A binder for this site on a ferroxidase from winged insects (Neoptera) had to cover the exposed face of a β-sheet, where valines, prolines and a tryptophan lie among serines, threonines and charged groups. The chemical problem was to bury the nonpolar surface while leaving the polar groups with partners, whether water or the binder itself.

The target sequence was: MKYRLELLRDQLFVASLSRKLSICTGPLYVPAEGIEPVVFEKICSETLESLFEYFEELIDQSPQLKGADITFSDGVLTVALGSNYGTYVINRQTPNKQIWLSSPISGPKRYDLELKNGGYWVYKHDGVSLHNLLQNEISKIVDNVDFKSCAHSVV

The starting design, a helical minibinder of 94 residues, was: QDFLEDFKDHYEWLKEFFKKKAKKIESSEQYIELLEQQINIPENQIKFLEREKKKAEEEGGDDEEKAIIEHWLRKFKKMLKDLKEDLEEELEKQ

Backbone model:
């Protein structure tokens, strides 16, 4: 309830101001600072490439995913799991130094890079990593899923 | 819930990304592939919002919450319709 009311306020606020000015920051929306762009780019690329390869393996080995399709281009990973399961979109968002996720189950999320342990991706509102979210959601579709095998994973 | 904070920016960024990519495409075949990728975006959001609509109806969500869900459902359903029409038109050129 509280978060839904705050989101409505934020959407109306953004809509009101985007006609005049772009607001990329407010008191609550400070971009991740101190991360060198080269470091972000390297870790983000390794993350997306590793996820792409792992999803390819899952699709290839899983009869439940027959007919699934995966594409990776220009920092956008699209994992189409069919009409029954939906499509995951995972993309690099360089200006924010983030990875953005669109999940057919849990909706949109923005992941910040945490440099500890060689780097991994964390959702600020619940502390759950990108790979842990994928582990939880994809394991309901496919047996023996292990996203810990991917680069920059913390499950 | 938290997804709504990021909803508009996330969606608009993906839409603009695909528009920029479409401007660089020189073949009908590449454009068809791009349209097929773009269709996934509103399809994702419609599925998610339909579940949130059902949840809000069952749990007695307030009128503002229901109105926001309906607003975005209409926007995504229109976007999906427009993309599918573009795809059908492009396929007819084959």
């Amino acid at each position: 309830m509280k978060y839904r009311l705050e989101l409505l306020r934020d959407q109306l606020f953004v809509a009101s101001l985007s006609r005049k000015l772009s607001i990329c920051t407010g008191p609550l929306y400070v971009p991740a600072e101190g991360i060198e762009p080269v470091v972000f780019e390297k870790i983000c690329s390794e993350t997306l490439e590793s996820l792409f390869e792992y999803f390819e393996e899952l699709i290839d080995q899983s009869p439940q995913l027959k007919g699934a399709d995966i594409t990776f281009s220009d920092g956008v990973l699209t994992v189409a799991l069919g009409s029954n399961y939906g499509t995951y979109v995972i993309n690099r968002q360089t200006p924010n130094k983030q990875i953005w996720l669109s999940s057919p189950i849990s909706g949109p999320k923005r992941y910040d890079l945490e440099l500890k342990n060689g780097g991994y991706w964390v959702y600020k509102h619940d502390g759950v990593s990108l790979h842990n979210l994928l582990q939880n959601e994809i394991s309901k579709i496919v047996d023996n899923v292990d996203f810990k095998s991917c680069a920059h994973s913390v499950v | 819930q938290d997804f709504l904070e990021d909803f508009k920016d996330h969606y608009e960024w993906l839409k603009e990304f695909f528009k920029k990519k479409a401007k660089k495409i020189e073949s009908s075949e590449q454009y068809i592939e791009l349209l097929e990728q773009q269709i996934n975006i509103p399809e994702n959001q419609i599925k998610f919002l339909e579940r949130e609509k059902k949840k809000a109806e069952e749990e007695g969500g307030d009128d503002e919450e229901k109105a926001i869900i309906e607003h975005w459902l209409r926007k995504f359903k229109k976007m999906l319709k427009d993309l599918k029409e573009d795809l059908e038109e492009e396929l007819e050129k084959q």

In the starting model, the binder's first helix lay against target V76, W100, P108 and R110, while its second ran past target T87 and the stretch from S102 to G107. All structures and changes in binding described here were predicted by computation, and none was measured. Each mutant was built on the best design so far, called the reference, and compared with it. Replacements always refer to the binder.

H10L/N44L was predicted to be harmful. Binder H10 had rested against target W100 and P108, while binder N44 had hydrogen-bonded to target S102 and the backbone of T87. Leucine can form no side-chain hydrogen bonds, but the mutant could not be placed reliably on the target, and neither replacement could be singled out.

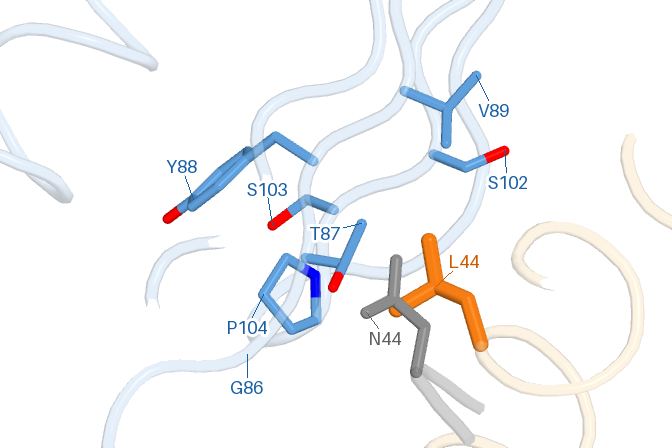
N44L beside target T87, S102 and P104, with the old side chain in gray, the new one in orange and target residues in blue. Each close-up shows one of several predicted models, with close polar atoms joined by dashes; a bond that most other predictions lack is treated as absent in the text.

F17L/E36R outperformed the starting design in silico and became the reference. The smaller residue at position 17 gave up its contact with target V76, and position 36 had no lasting contact with either charge. The binder shifted, bringing its E5, D6 and I41 against target R110, Y123 and S102, respectively. Any benefit therefore seemed indirect.

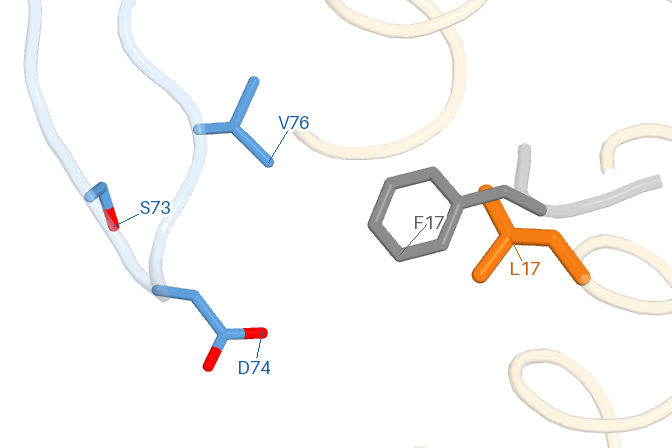
F17L near target S73, D74 and V76.

I41M/D62N scored below the new reference. Methionine touched target V89 and S102 just as isoleucine had, and loop position 62 stayed clear of the target. The contacts did not explain the decline, although a flexible methionine may cost more to hold in place than a branched isoleucine.

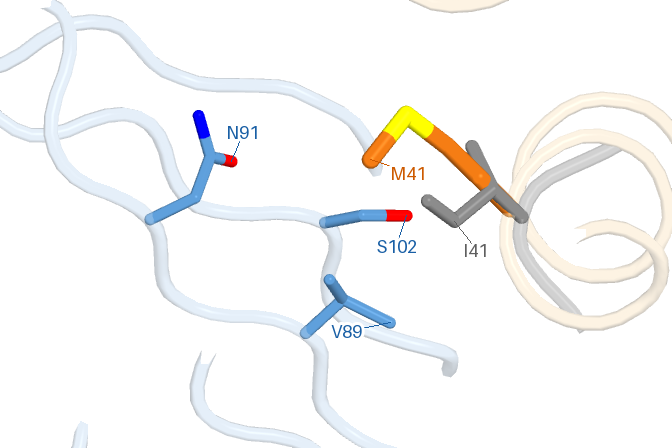
I41M with target V89, N91 and S102, the old binder overlaid on the new pose.

F7M/E33K was predicted to stabilize the complex greatly, and both replacements were carried forward. Methionine preserved the contact that phenylalanine had made with target P108, while neither residue at position 33 engaged the target steadily in these models. In the adjusted pose, binder F3 met target P108, D6 lay against target R110 and H10 reached target S102. Better seating of the first helix was a possible cause, but the two replacements were not tested separately.

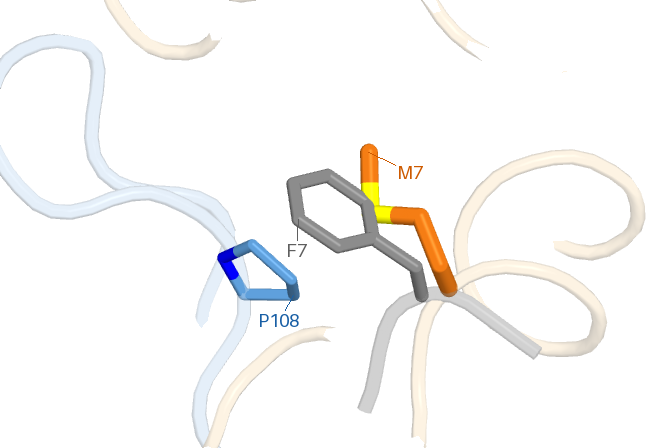
F7M next to target P108.

D2L/W13Q underperformed badly in silico, and no dependable binding mode emerged. Binder D2 had touched only target H125, whereas W13 had spread over target V89, N91, W100, L101 and S102 and hydrogen-bonded to N91. Glutamine cannot supply the broad surface of an indole, making position 13 the likelier source of the loss.

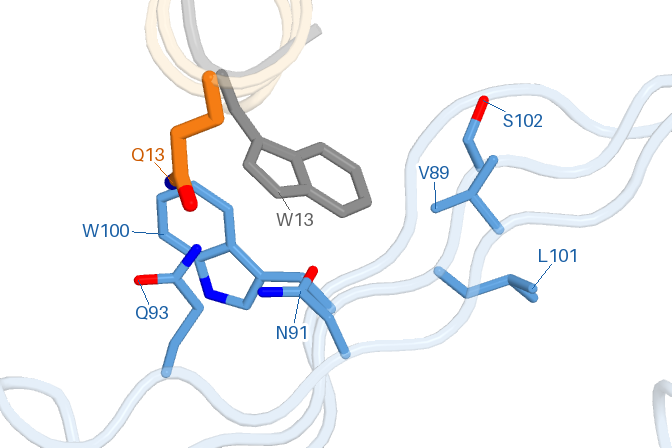
W13Q among target V89, N91, W100 and S102, the mutant overlaid on the earlier pose.

D2S/N44L also scored far below the reference and left the binder's placement uncertain. Here binder D2 had lain against target H125, and N44 against target P104. Leucine at position 44 had now accompanied both a moderate and a large setback, suggesting that its nonpolar tip was poorly suited to the backbone-rich surface nearby.

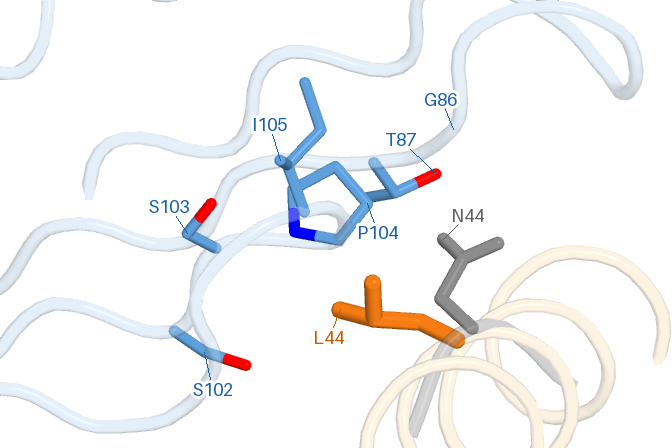
N44L near target T87, S102 and P104, the mutant overlaid on the earlier pose.

L17P/K21R was predicted to destabilize the complex. In this reference, binder L17 had touched target V76 and K21 had hydrogen-bonded to target T78. Both contacts disappeared, and arginine merely grazed target D74. Proline lacks the backbone NH needed within a helix, so distortion may explain why binder F3 and M7 also left target P108.

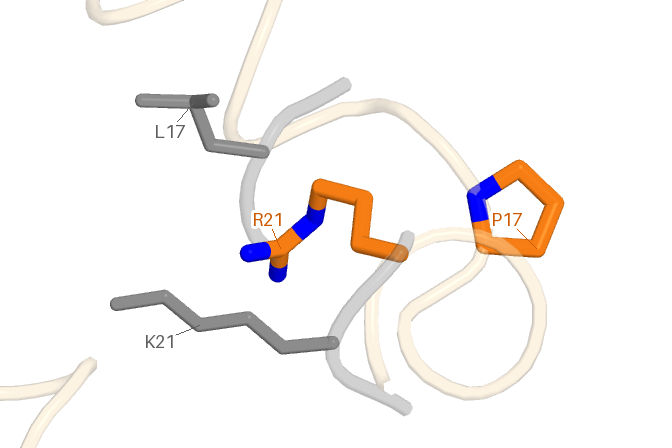
L17P/K21R, the old binder overlaid on the new pose, with no target residue close enough to be drawn.

D9A/Q45M scored far above the reference and took its place. Alanine surrendered the salt bridge from binder D9 to target R110 but still lay against W100 and R110. Methionine exchanged a hydrogen bond to the backbone of target S103 for packing on P108. Binder D6 also gained contacts with target P108 and K109 and a hydrogen bond to Y123, while F3 and M7 withdrew from P108. Both replacements plausibly put nonpolar surface against target rings, though their shares of the gain were unknown.

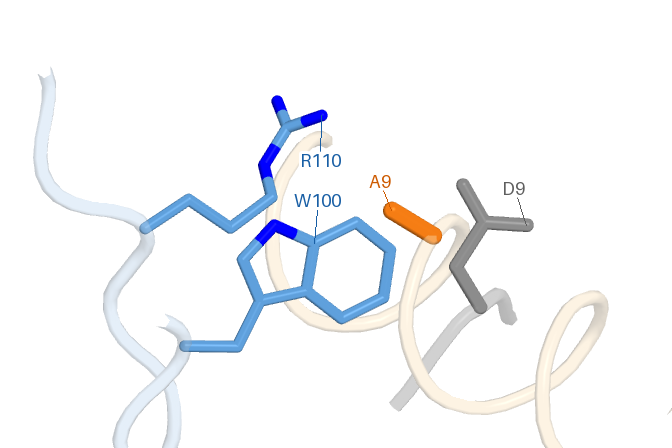
D9A against target W100 and R110.

D2A/K24E was predicted to be harmless but brought no gain, so the reference stood. Alanine touched target H125 as aspartate had, and position 24 made no persistent contact before or after its charge was reversed. Neither original charge appeared essential.

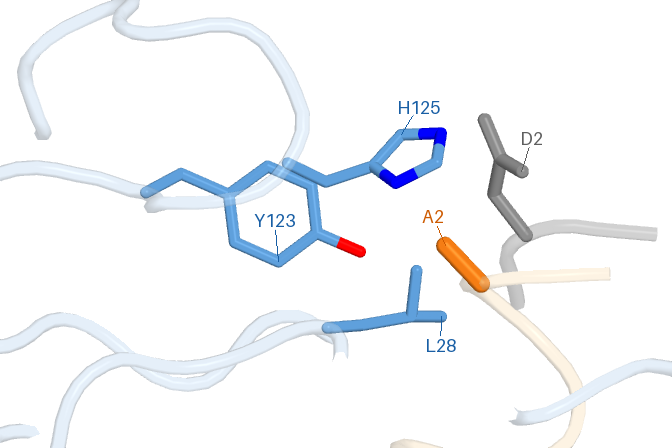
D2A near target L28, Y123 and H125, the old binder overlaid on the new pose.

W13F/K84E was predicted to be very harmful. Phenylalanine still touched target N91 and W100 but lost tryptophan's packing and hydrogen bond with Q93. Binder K33, which in this reference hydrogen-bonded to target S73 and paired with D74, lost those partners too. Since binder position 84 lay off the interface in the third helix, the likelier inference was that position 13 needed the size or NH donor of an indole as well as aromaticity.

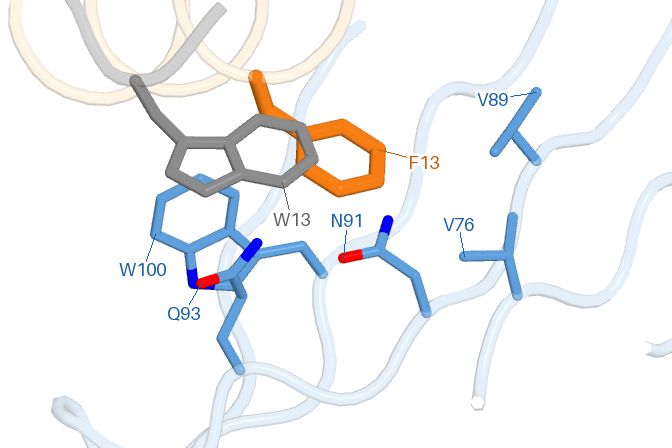
W13F with target N91, Q93 and W100.

L14F/N44G fell far below the reference in silico. Phenylalanine reached target S102, a contact that leucine had lacked. Binder N44, however, had been hydrogen-bonding to the backbone of target T87 and to both backbone and side chain of S102, while lying against S103 and P104. Glycine retained only a glancing contact with P104 and may also have loosened the helix.

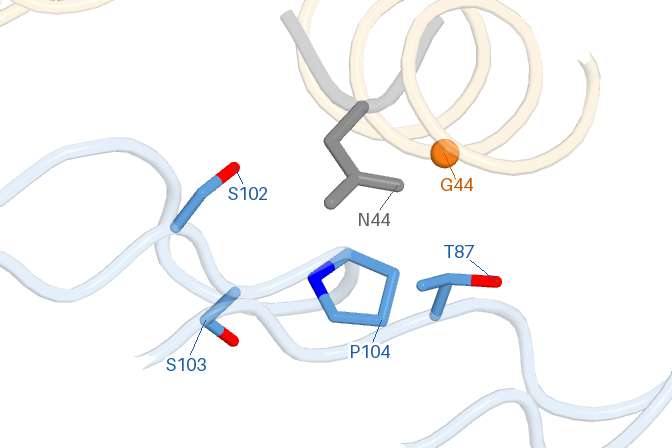
N44G opposite target T87, S102, S103 and P104.

N44G/K47G likewise underperformed by a wide margin in the calculations. The hydrogen bonds at position 44 vanished again, along with the faint contact of binder K47 with target G86 and P104. As in the preceding mutant, binder W13 lost its bond to target Q93 and K33 its bond to target S73. The repetition pointed to N44G, although the second glycine could have weakened the helix further.

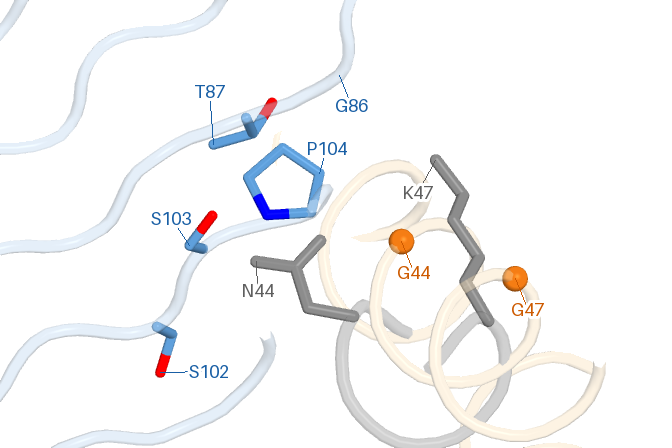
N44G/K47G near target G86, T87, S102 and P104.

Q38E/N44R was predicted to destabilize the complex severely. Glutamate lost the hydrogen bond that binder Q38 had made to target N91. Arginine bonded to the backbone of target S83 and N84 instead of T87 and S102, and in the shifted pose binder D6 left target K109 and Y123. The long side chain apparently found partners at the expense of the fit elsewhere.

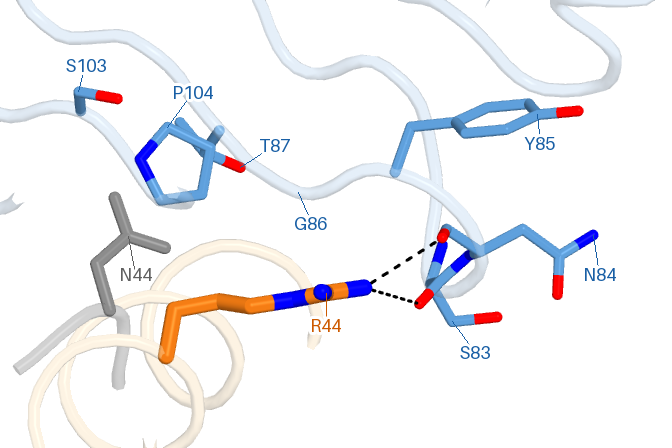
N44R with target S83, N84, Y85 and P104.

D6L/I41L scored far below the reference. Leucine at position 6 still touched target P108 and R110, but could not reproduce aspartate's salt bridge to R110 or hydrogen bond to Y123. At position 41, leucine kept target V89 and lost S102. Removing the carboxylate from a basic patch was the more obvious cost, though the altered branching at 41 may have contributed.

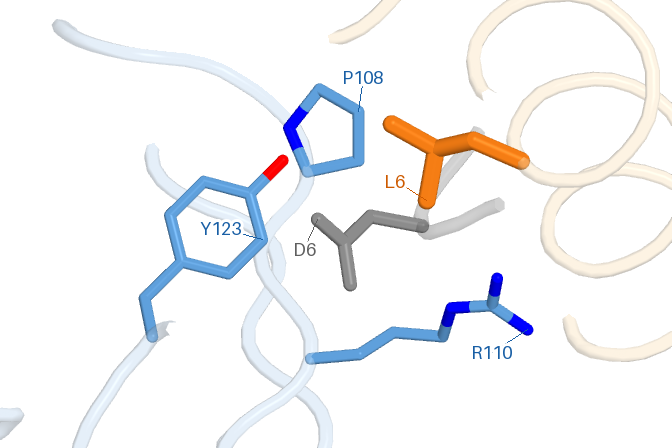
D6L beside target P108, R110 and Y123, the old binder overlaid on the new pose.

D2I/N44T was predicted to be roughly neutral and was not adopted. Isoleucine let go of target H125, to which binder E5 now hydrogen-bonded. Threonine lost the bonds to target S102 but kept one to the backbone of T87 and fitted against S102, S103 and P104. A compact polar residue thus seemed able to do much of asparagine's work.

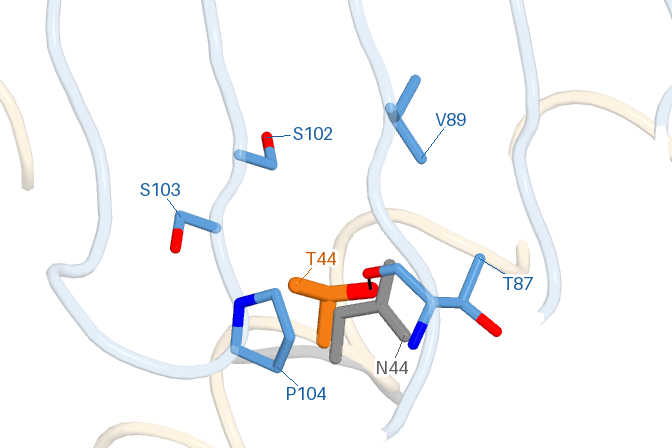
N44T with target T87, S102, S103 and P104, the old binder overlaid on the new pose.

E5N/N44Y underperformed heavily in silico. Binder position 5 lost its salt bridge to target K124. Tyrosine, much like arginine, reached past T87 and S102 to bond with the backbone of target S83, N84 and Y85, while binder D6 came away from target P108, K109 and Y123. Excess length at 44 again seemed to displace the binder, with the lost charge pair a possible added cost.

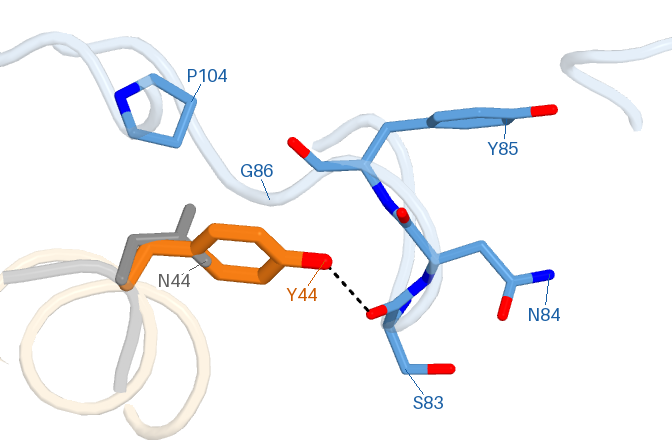
N44Y near target S83, N84, Y85 and P104, the old binder overlaid on the new pose.

K33E/M45E scored below the reference. Reversing the charge at position 33 removed the hydrogen bond to target S73 and the salt bridge to D74. Glutamate at 45 stayed against target P108 and added a hydrogen bond to S102. That bond may not have repaid the cost of partly burying a carboxylate or of losing the lysine's partners.

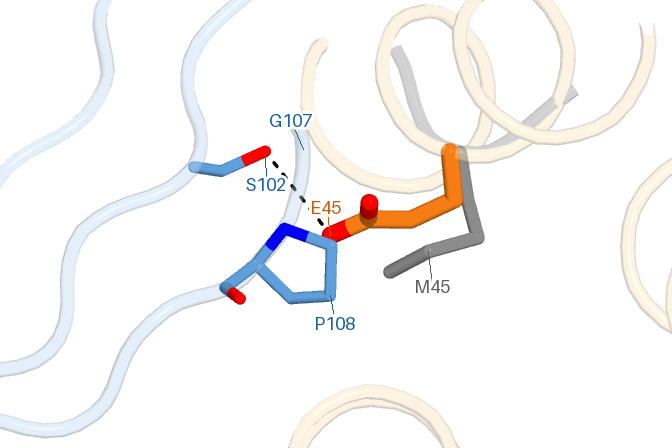
M45E with target S102, G107 and P108, the old binder overlaid on the new pose.

The best design overall was therefore the one reached with D9A/Q45M, carrying F7M/D9A/F17L/E33K/E36R/Q45M relative to the start. It scored far above the starting design, and its interface was modelled with confidence.

Its sequence was: QDFLEDMKAHYEWLKELFKKKAKKIESSEQYIKLLRQQINIPENMIKFLEREKKKAEEEGGDDEEKAIIEHWLRKFKKMLKDLKEDLEEELEKQ

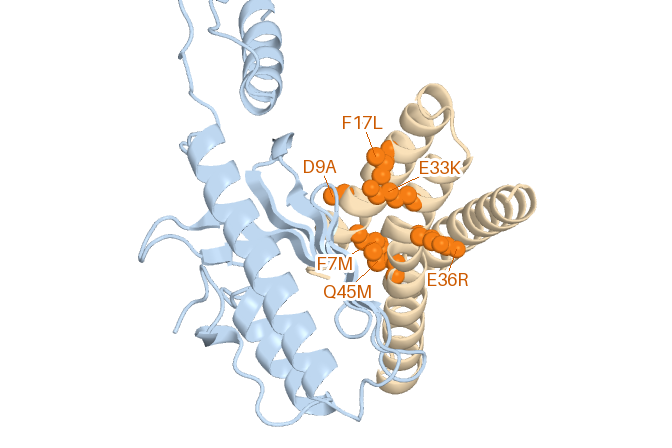
The final complex, with the target in pale blue, the binder in pale orange and side chains that differ from the start as orange spheres.

Because replacements came in pairs, the preferences of individual positions remained inferences. On the binder's first helix, the predictions favored tryptophan at 13 against target N91, Q93 and W100, and aspartate at 6 for target R110 and Y123. Between them, alanine at 9 and histidine at 10 covered target W100, while E5 paired with target K124. On the second helix, they favored a compact hydrogen-bonding residue at 44, asparagine or threonine, facing target T87 and S102. Around it they favored isoleucine at 41 on target V89 and S102, methionine at 45 on target P108 and lysine at 33 beside target D74. Binder F48 and R51 held the target's P104–P108 segment but were never varied, whereas position 2 tolerated alanine or isoleucine.

The predictions argued against shrinking W13, removing the charge of D6, placing proline or glycine within the contacting helices, putting acidic residues at 33 and 45 together, and using leucine or a long side chain at 44. They favored nonpolar cover for the target's exposed rings, short polar groups against its backbone and complementary charges at the rim.